User: The target is the bacterial regulator of nucleoside diphosphate kinase.

Target sequence: MKQPHLVISSLDLDRIEQLLGNHPQHLALQEELDRAEMREPADMPPDVVTMNSTVRFKMPSSGNEFCLTLVYPKDVQGDESKISVLAPVGSALLGLKVGDSIAWPGPAGRTIEVEILEVVYQPERAGELHR

Starting binder sequence: GYSMEALRRNMRVLDKSYERFERLVKKLKKKVKEGKASKETRLDLQKRYYLALFRAQGLVLAFEPDQEKIEKLFEEMEEILDEIEEVVNN

Reply: All structures and binding effects discussed here come from computation rather than measurement.

User: What happens in the first step, F54W?

Reply: The replacement is predicted to be neutral. The binder's Phe54, in helix 2, rests against the target's Met59, Phe66, Leu68, Ile83 and Val89. Tryptophan trades Met59 for Phe57 and keeps the rest, while the binder's Glu78 picks up the target's Pro107. This hydrophobic patch seems to accept a larger ring without rewarding it, so Phe54 stays.

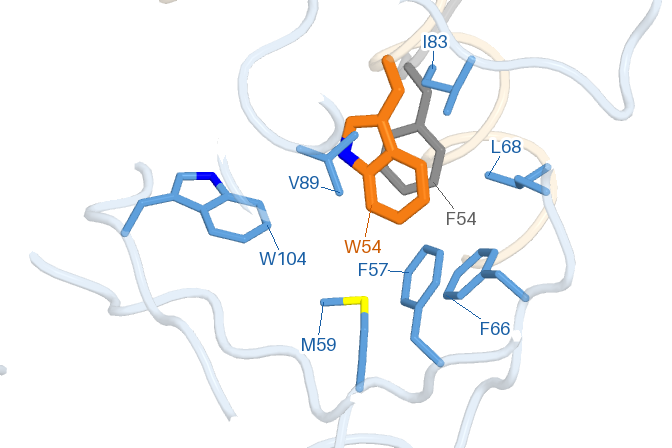
F54W beside the target's Phe57, Met59, Phe66, Leu68, Ile83 and Val89, with the old side chain gray, the new one orange and target residues blue. Only one of the repeated predictions is pictured each time, with dashes for its possible hydrogen bonds; the description keeps to bonds found in a majority of the models.

User: How does L61Q fare?

Reply: Predicted affinity is lower. The binder's Leu61, late in helix 2, lies against the target's Gln25 and Pro88. With glutamine there, the complex cannot be modelled reliably. A polar amide is probably a poor partner for the nonpolar proline ring.

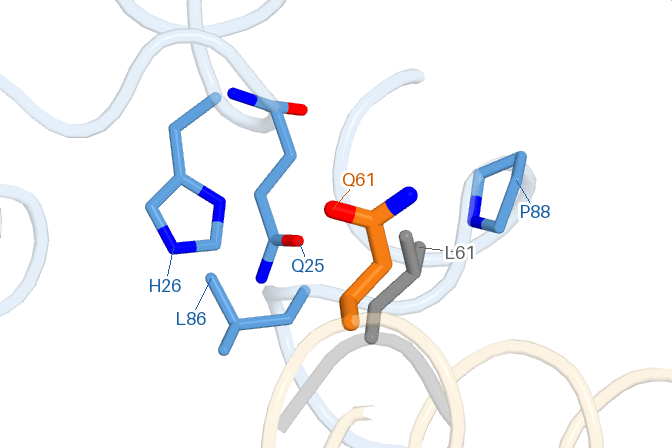
L61Q with the target's Gln25, His26, Leu86 and Pro88.

User: What about G58Y?

Reply: It is predicted to be deleterious. The binder's Gly58, also in helix 2, only grazes the target's Ala87, and tyrosine leaves the binding arrangement uncertain. The ring may be hard to accommodate in this pose, though no specific clash can be identified.

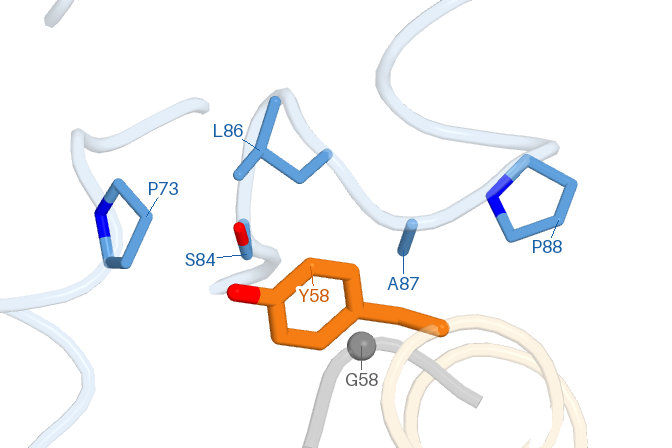
G58Y with the target's Pro73, Ser84, Leu86, Ala87 and Pro88.

User: And L61N?

Reply: This variant is predicted to bind worse. Leucine's contacts with the target's Gln25 and Pro88 again give way to an unresolved complex. Asparagine is close to leucine in size, which points to polarity as the difficulty.

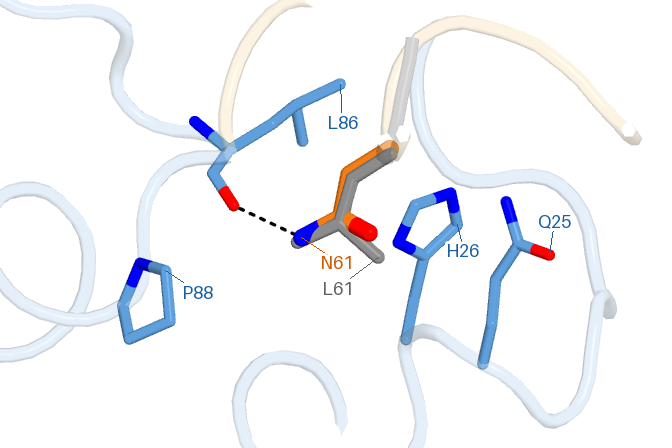
L61N near the target's Gln25, His26, Leu86 and Pro88.

User: What does L61V do?

Reply: By the score, it is level with the best design so far. Valine no longer sits against the target's Pro88 and only brushes Gln25, His26 and Leu86. Nonpolar character therefore seems to matter more here than the proline contact itself. With nothing gained, Leu61 remains.

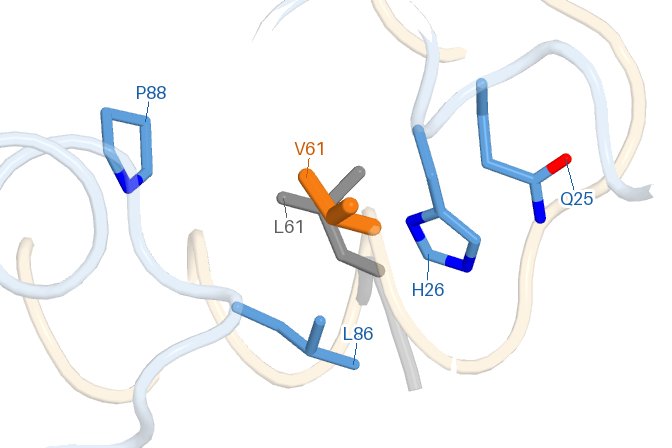
L61V among the target's Gln25, His26, Leu86 and Pro88.

User: How does F74I compare?

Reply: It is inferior by the score. The binder's Phe74, in helix 3, leans on the target's Pro107, and isoleucine yields no dependable placement of the binder. Flat rings often stack well on proline, and a branched aliphatic group may be a poor substitute in this arrangement.

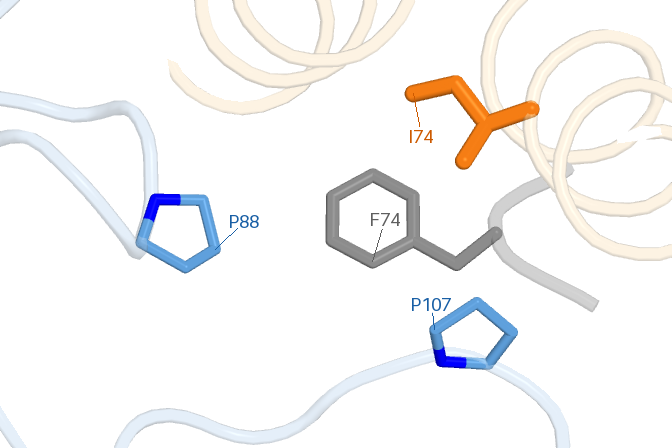
F74I with the target's Pro88 and Pro107.

User: What is the effect of L61E?

Reply: Predicted affinity falls. Glutamate puts a charge where leucine meets the target's Gln25 and Pro88, and the modelled pose becomes doubtful. Together with the glutamine, asparagine and valine results, this suggests a cost to taking a polar group out of water here.

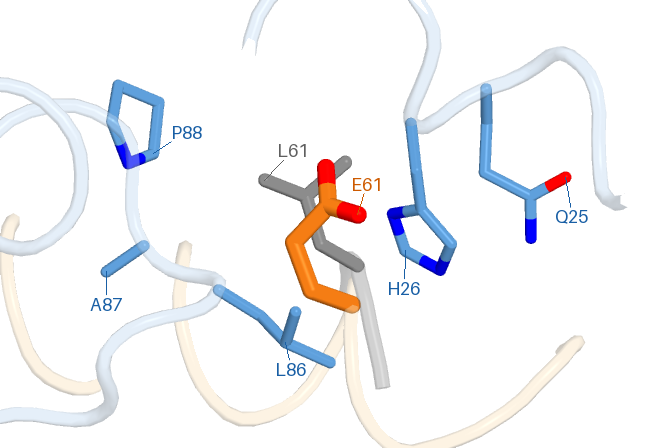
L61E beside the target's Gln25, His26, Leu86, Ala87 and Pro88.

User: What comes of L81D?

Reply: The predicted effect is neutral. The binder's Leu81, in helix 3, touches the target's Arg110, whereas aspartate makes no lasting contact despite its complementary charge. Elsewhere, the binder's Tyr2 gains the target's Pro73 and Lys74. The leucine contact looks dispensable, or its loss is offset, and the replacement is not kept.

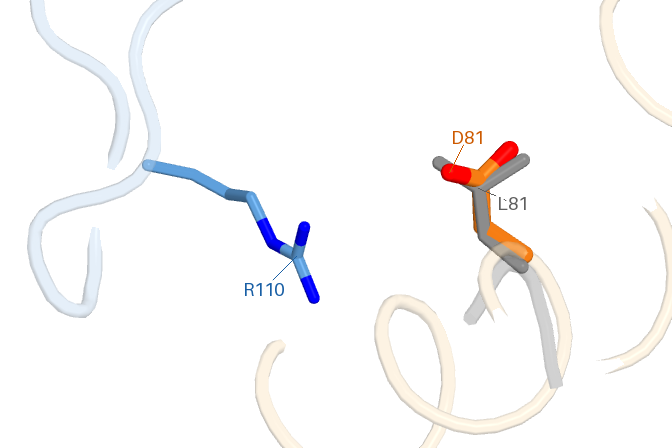
L81D with the target's Arg110.

User: Next is L51V. How does it do?

Reply: It is predicted to bind worse. The binder's Leu51, in helix 2, covers the target's strand residues Phe66 and Leu68. With valine, no trustworthy complex emerges. Its shorter reach and weaker preference for helices could both contribute.

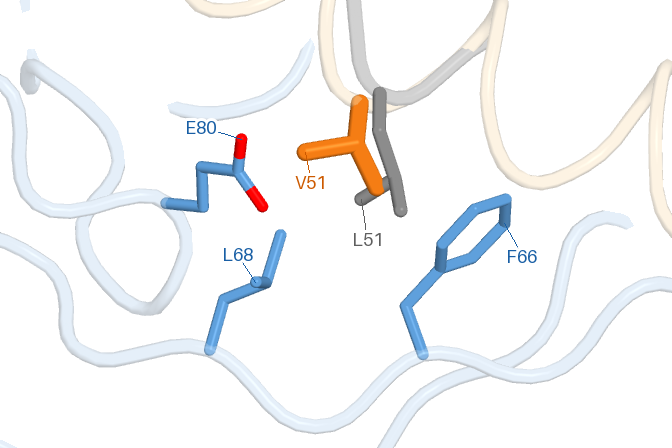
L51V against the target's Phe66, Leu68 and Glu80.

User: Does E75A change anything?

Reply: Predicted affinity is about the same. The binder's Glu75, in helix 3, only skims the target's Ala108, and alanine makes no regular contact. There seems to be little to lose here, and the starting sequence is still the best design so far.

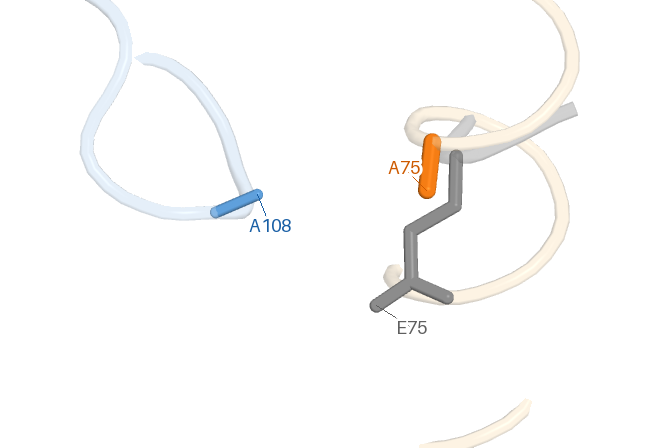
E75A near the target's Ala108.

User: What about E78D?

Reply: This replacement is predicted to be beneficial and is carried forward into the best design so far. In helix 3, the binder's Asp78 lies against the target's Arg110 and forms a salt bridge with it, just as Glu78 does. The new contact is elsewhere, a hydrogen bond from the binder's Gln67 to the target's Gln25. The shorter acid may let the helix settle differently, but the local contacts do not explain the gain.

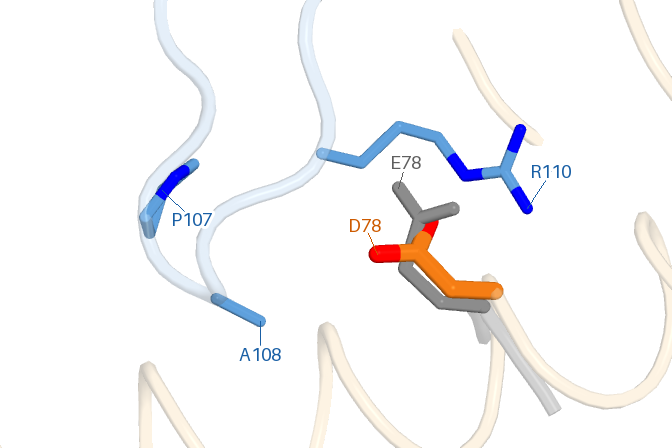
E78D with the target's Pro107, Ala108 and Arg110.

User: With Asp78 in place, what does A62Y do?

Reply: It is predicted to be neutral and is not adopted. The binder's Ala62, in the loop after helix 2, has only slight contact with the target's Leu86. Tyrosine nestles against both Leu86 and Pro73, but the binder's Ile70 loses the target's Pro107. The gain and loss may cancel.

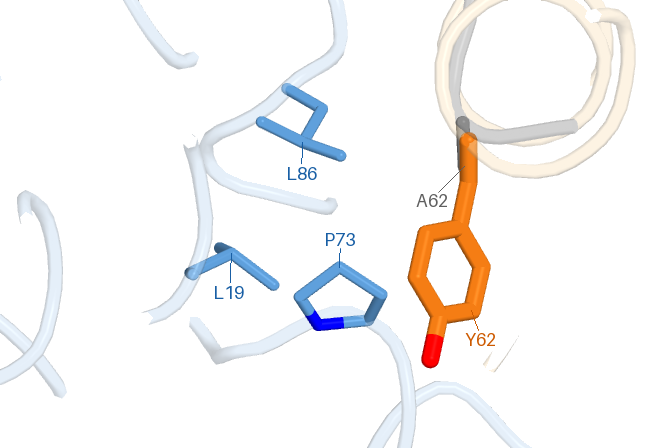
A62Y beside the target's Leu19, Pro73 and Leu86.

User: How does T41E turn out?

Reply: Predicted affinity is lower. Neither threonine nor glutamate at this helix 2 position has a consistent target partner. Even so, the binder's Ile70 loses the target's Pro107, and its Phe74 loses the target's Pro88. The effect appears indirect, and its cause is unclear.

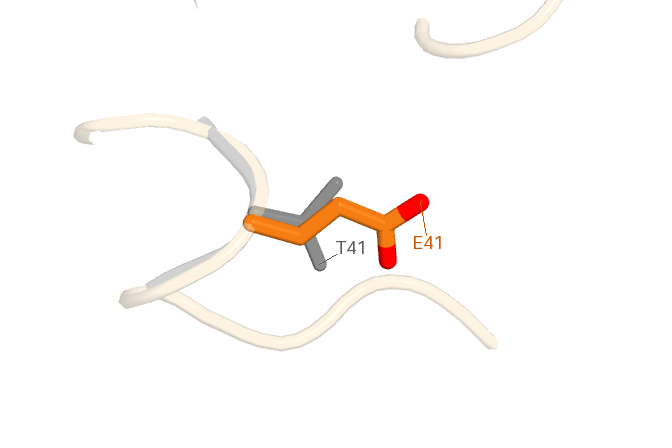
T41E, with no target residue near enough to be drawn.

User: And Y50V?

Reply: It is predicted to be strongly deleterious. The binder's Tyr50, in helix 2, spreads its ring over the target's Met59 and Phe66. Valine leaves the model without a convincing binding mode, probably because so small a side chain cannot cover these sulfur-containing and aromatic partners.

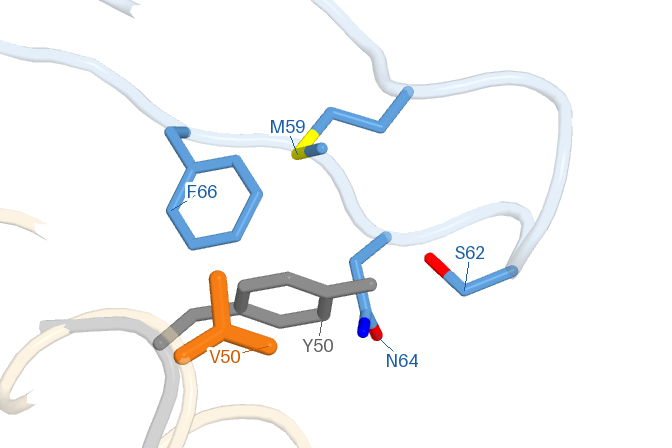
Y50V with the target's Met59, Ser62, Asn64 and Phe66.

User: What is the result for E64Y?

Reply: It is inferior by the score to the best design so far. At this binder loop position, glutamate and tyrosine both make only glancing contact with the target's Gln25. However, the binder's Gln67 loses its hydrogen bond to that residue, and its Ile70 and Phe74 lose the target's Pro107 and Pro88, respectively. The altered loop may reposition helix 3.

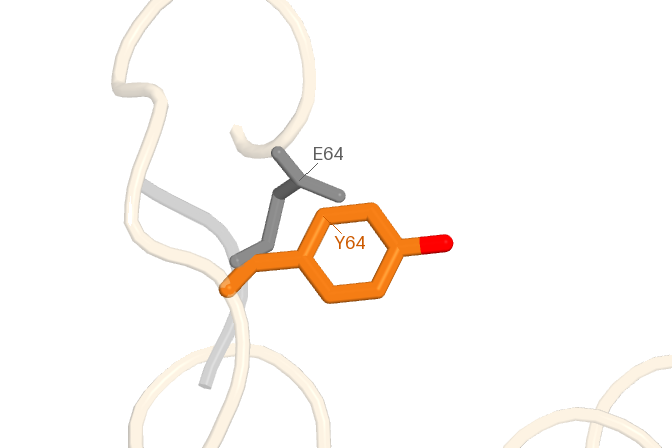
E64Y, with no target residue within drawing range.

User: How about F54L?

Reply: Predicted affinity is much lower. Phenylalanine spans the target's Met59, Phe66, Leu68, Ile83 and Val89, while the leucine variant cannot be placed with confidence. Since tryptophan is tolerated, the patch appears to need a broad aromatic side chain, and hydrophobicity alone seems insufficient.

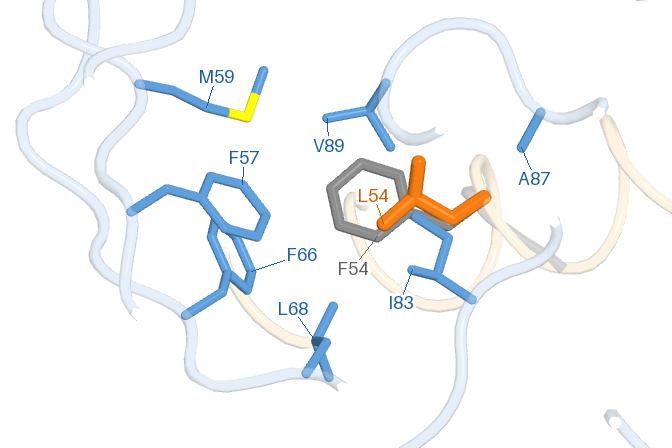
F54L laid onto the earlier design's pose, with the target's Phe57, Met59, Phe66, Leu68, Ile83 and Val89.

User: What does F74H do?

Reply: It is predicted to bind far better and joins E78D in the best design so far. The binder's Phe74 rests on the target's Pro88 and Pro107, but His74 holds no stable target contact, and the pose shifts.

Helix 1 gains contacts. The binder's Asp15 meets the target's Ala108 and hydrogen bonds to its backbone, and the binder's Tyr18 settles on Pro107. In exchange, the binder's Phe54 loses the target's Met59, and its Gln67 and Ile70 lose Gln25. The benefit probably comes from this rearrangement. Simply removing phenylalanine cannot account for it, given the isoleucine result, and the contacts do not reveal why histidine favors the shift.

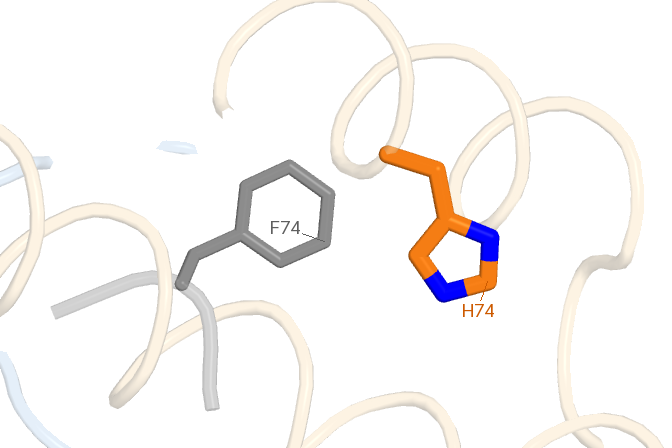
F74H with the old binder laid onto the new pose and no target residue close enough to be drawn.

User: What happens with D78E on this design?

Reply: Restoring glutamate is predicted to be highly deleterious. In the shifted pose, the binder's Asp78 has no persistent target partner, yet the longer acid leaves the complex poorly defined. No lost contact explains this. It does suggest that the benefit of His74 depends on Asp78, which stays.

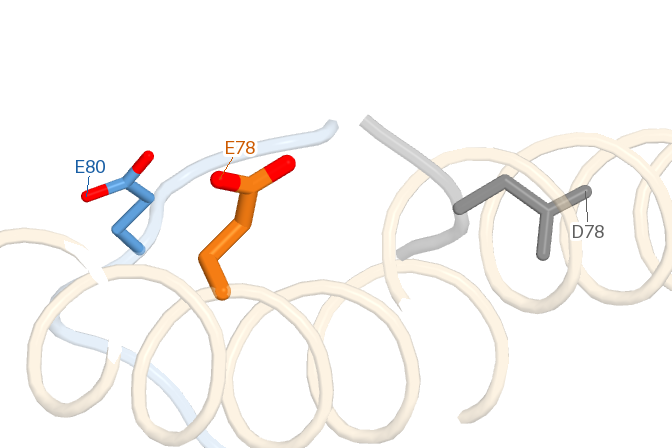
D78E laid onto the earlier design's pose, with the target's Glu80.

User: How does G58W fare?

Reply: It is predicted to be neutral, so glycine is retained. Where glycine hardly reaches the target's Ala87, tryptophan contacts Pro73, Val76, Ser84, Leu86 and Ala87 and hydrogen bonds to Ser84. The binder's Gln57 also gains the target's Trp104, but its Arg55 loses contact with Glu80 and its Phe63 with Leu20, perhaps offsetting the gains. Tyrosine's poorer result comes from the earlier design, so either the ring or the pose could explain the difference.

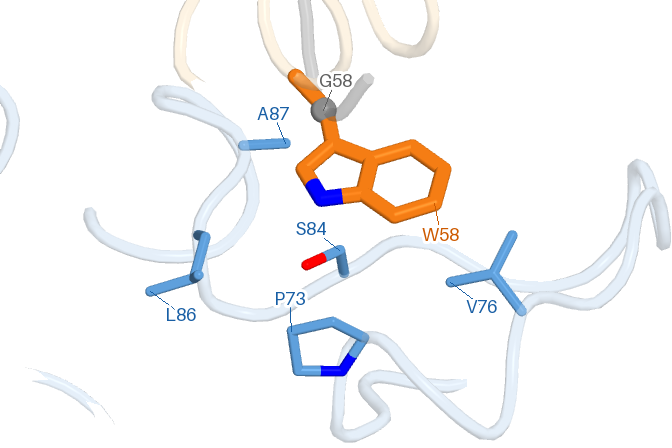
G58W among the target's Pro73, Val76, Ser84, Leu86 and Ala87.

User: Which design is best overall?

Reply: It is F74H/E78D, which has a confidently modelled interface and is predicted to bind far better than the starting design.

Final sequence: GYSMEALRRNMRVLDKSYERFERLVKKLKKKVKEGKASKETRLDLQKRYYLALFRAQGLVLAFEPDQEKIEKLHEEMDEILDEIEEVVNN

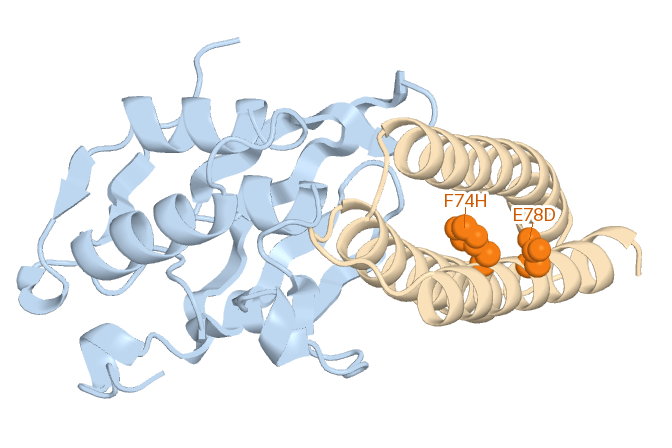
The whole final complex, with the target pale blue, the binder pale orange and side chains that differ from the start as orange spheres.

User: What does this target want from a binder?

Reply: The predictions favor a hydrophobic face on binder helix 2, set against the target's Met59, Phe66, Leu68, Ile83 and Val89. That means a large aromatic at binder position 54, tyrosine over valine at 50 and leucine over valine at 51. Position 61, near the target's Pro88, does best with a nonpolar side chain.

They also favor His74 together with Asp78, apparently for the pose this pair supports. In it, the binder's Asp15 and Tyr18 engage the target's Ala108 and Pro107, and its Phe63 lies against the target's Leu19, Leu20 and Leu86. The binder's Gln46 and Lys47 hydrogen bond to the target's Asn64 and the backbone of Glu65, respectively, while salt bridges join binder Glu22 to target Arg110 and binder Arg55 to target Glu80. None of these supporting binder positions is tested by replacement.

The predictions argue against shrinking binder residues 50, 51 or 54, putting an amide or acid at 61, or using isoleucine at 74 or glutamate at 78. Added bulk at 58 or 62 brings no predicted gain, and even positions with little target contact, such as 41 and 64, can lower predicted affinity when changed.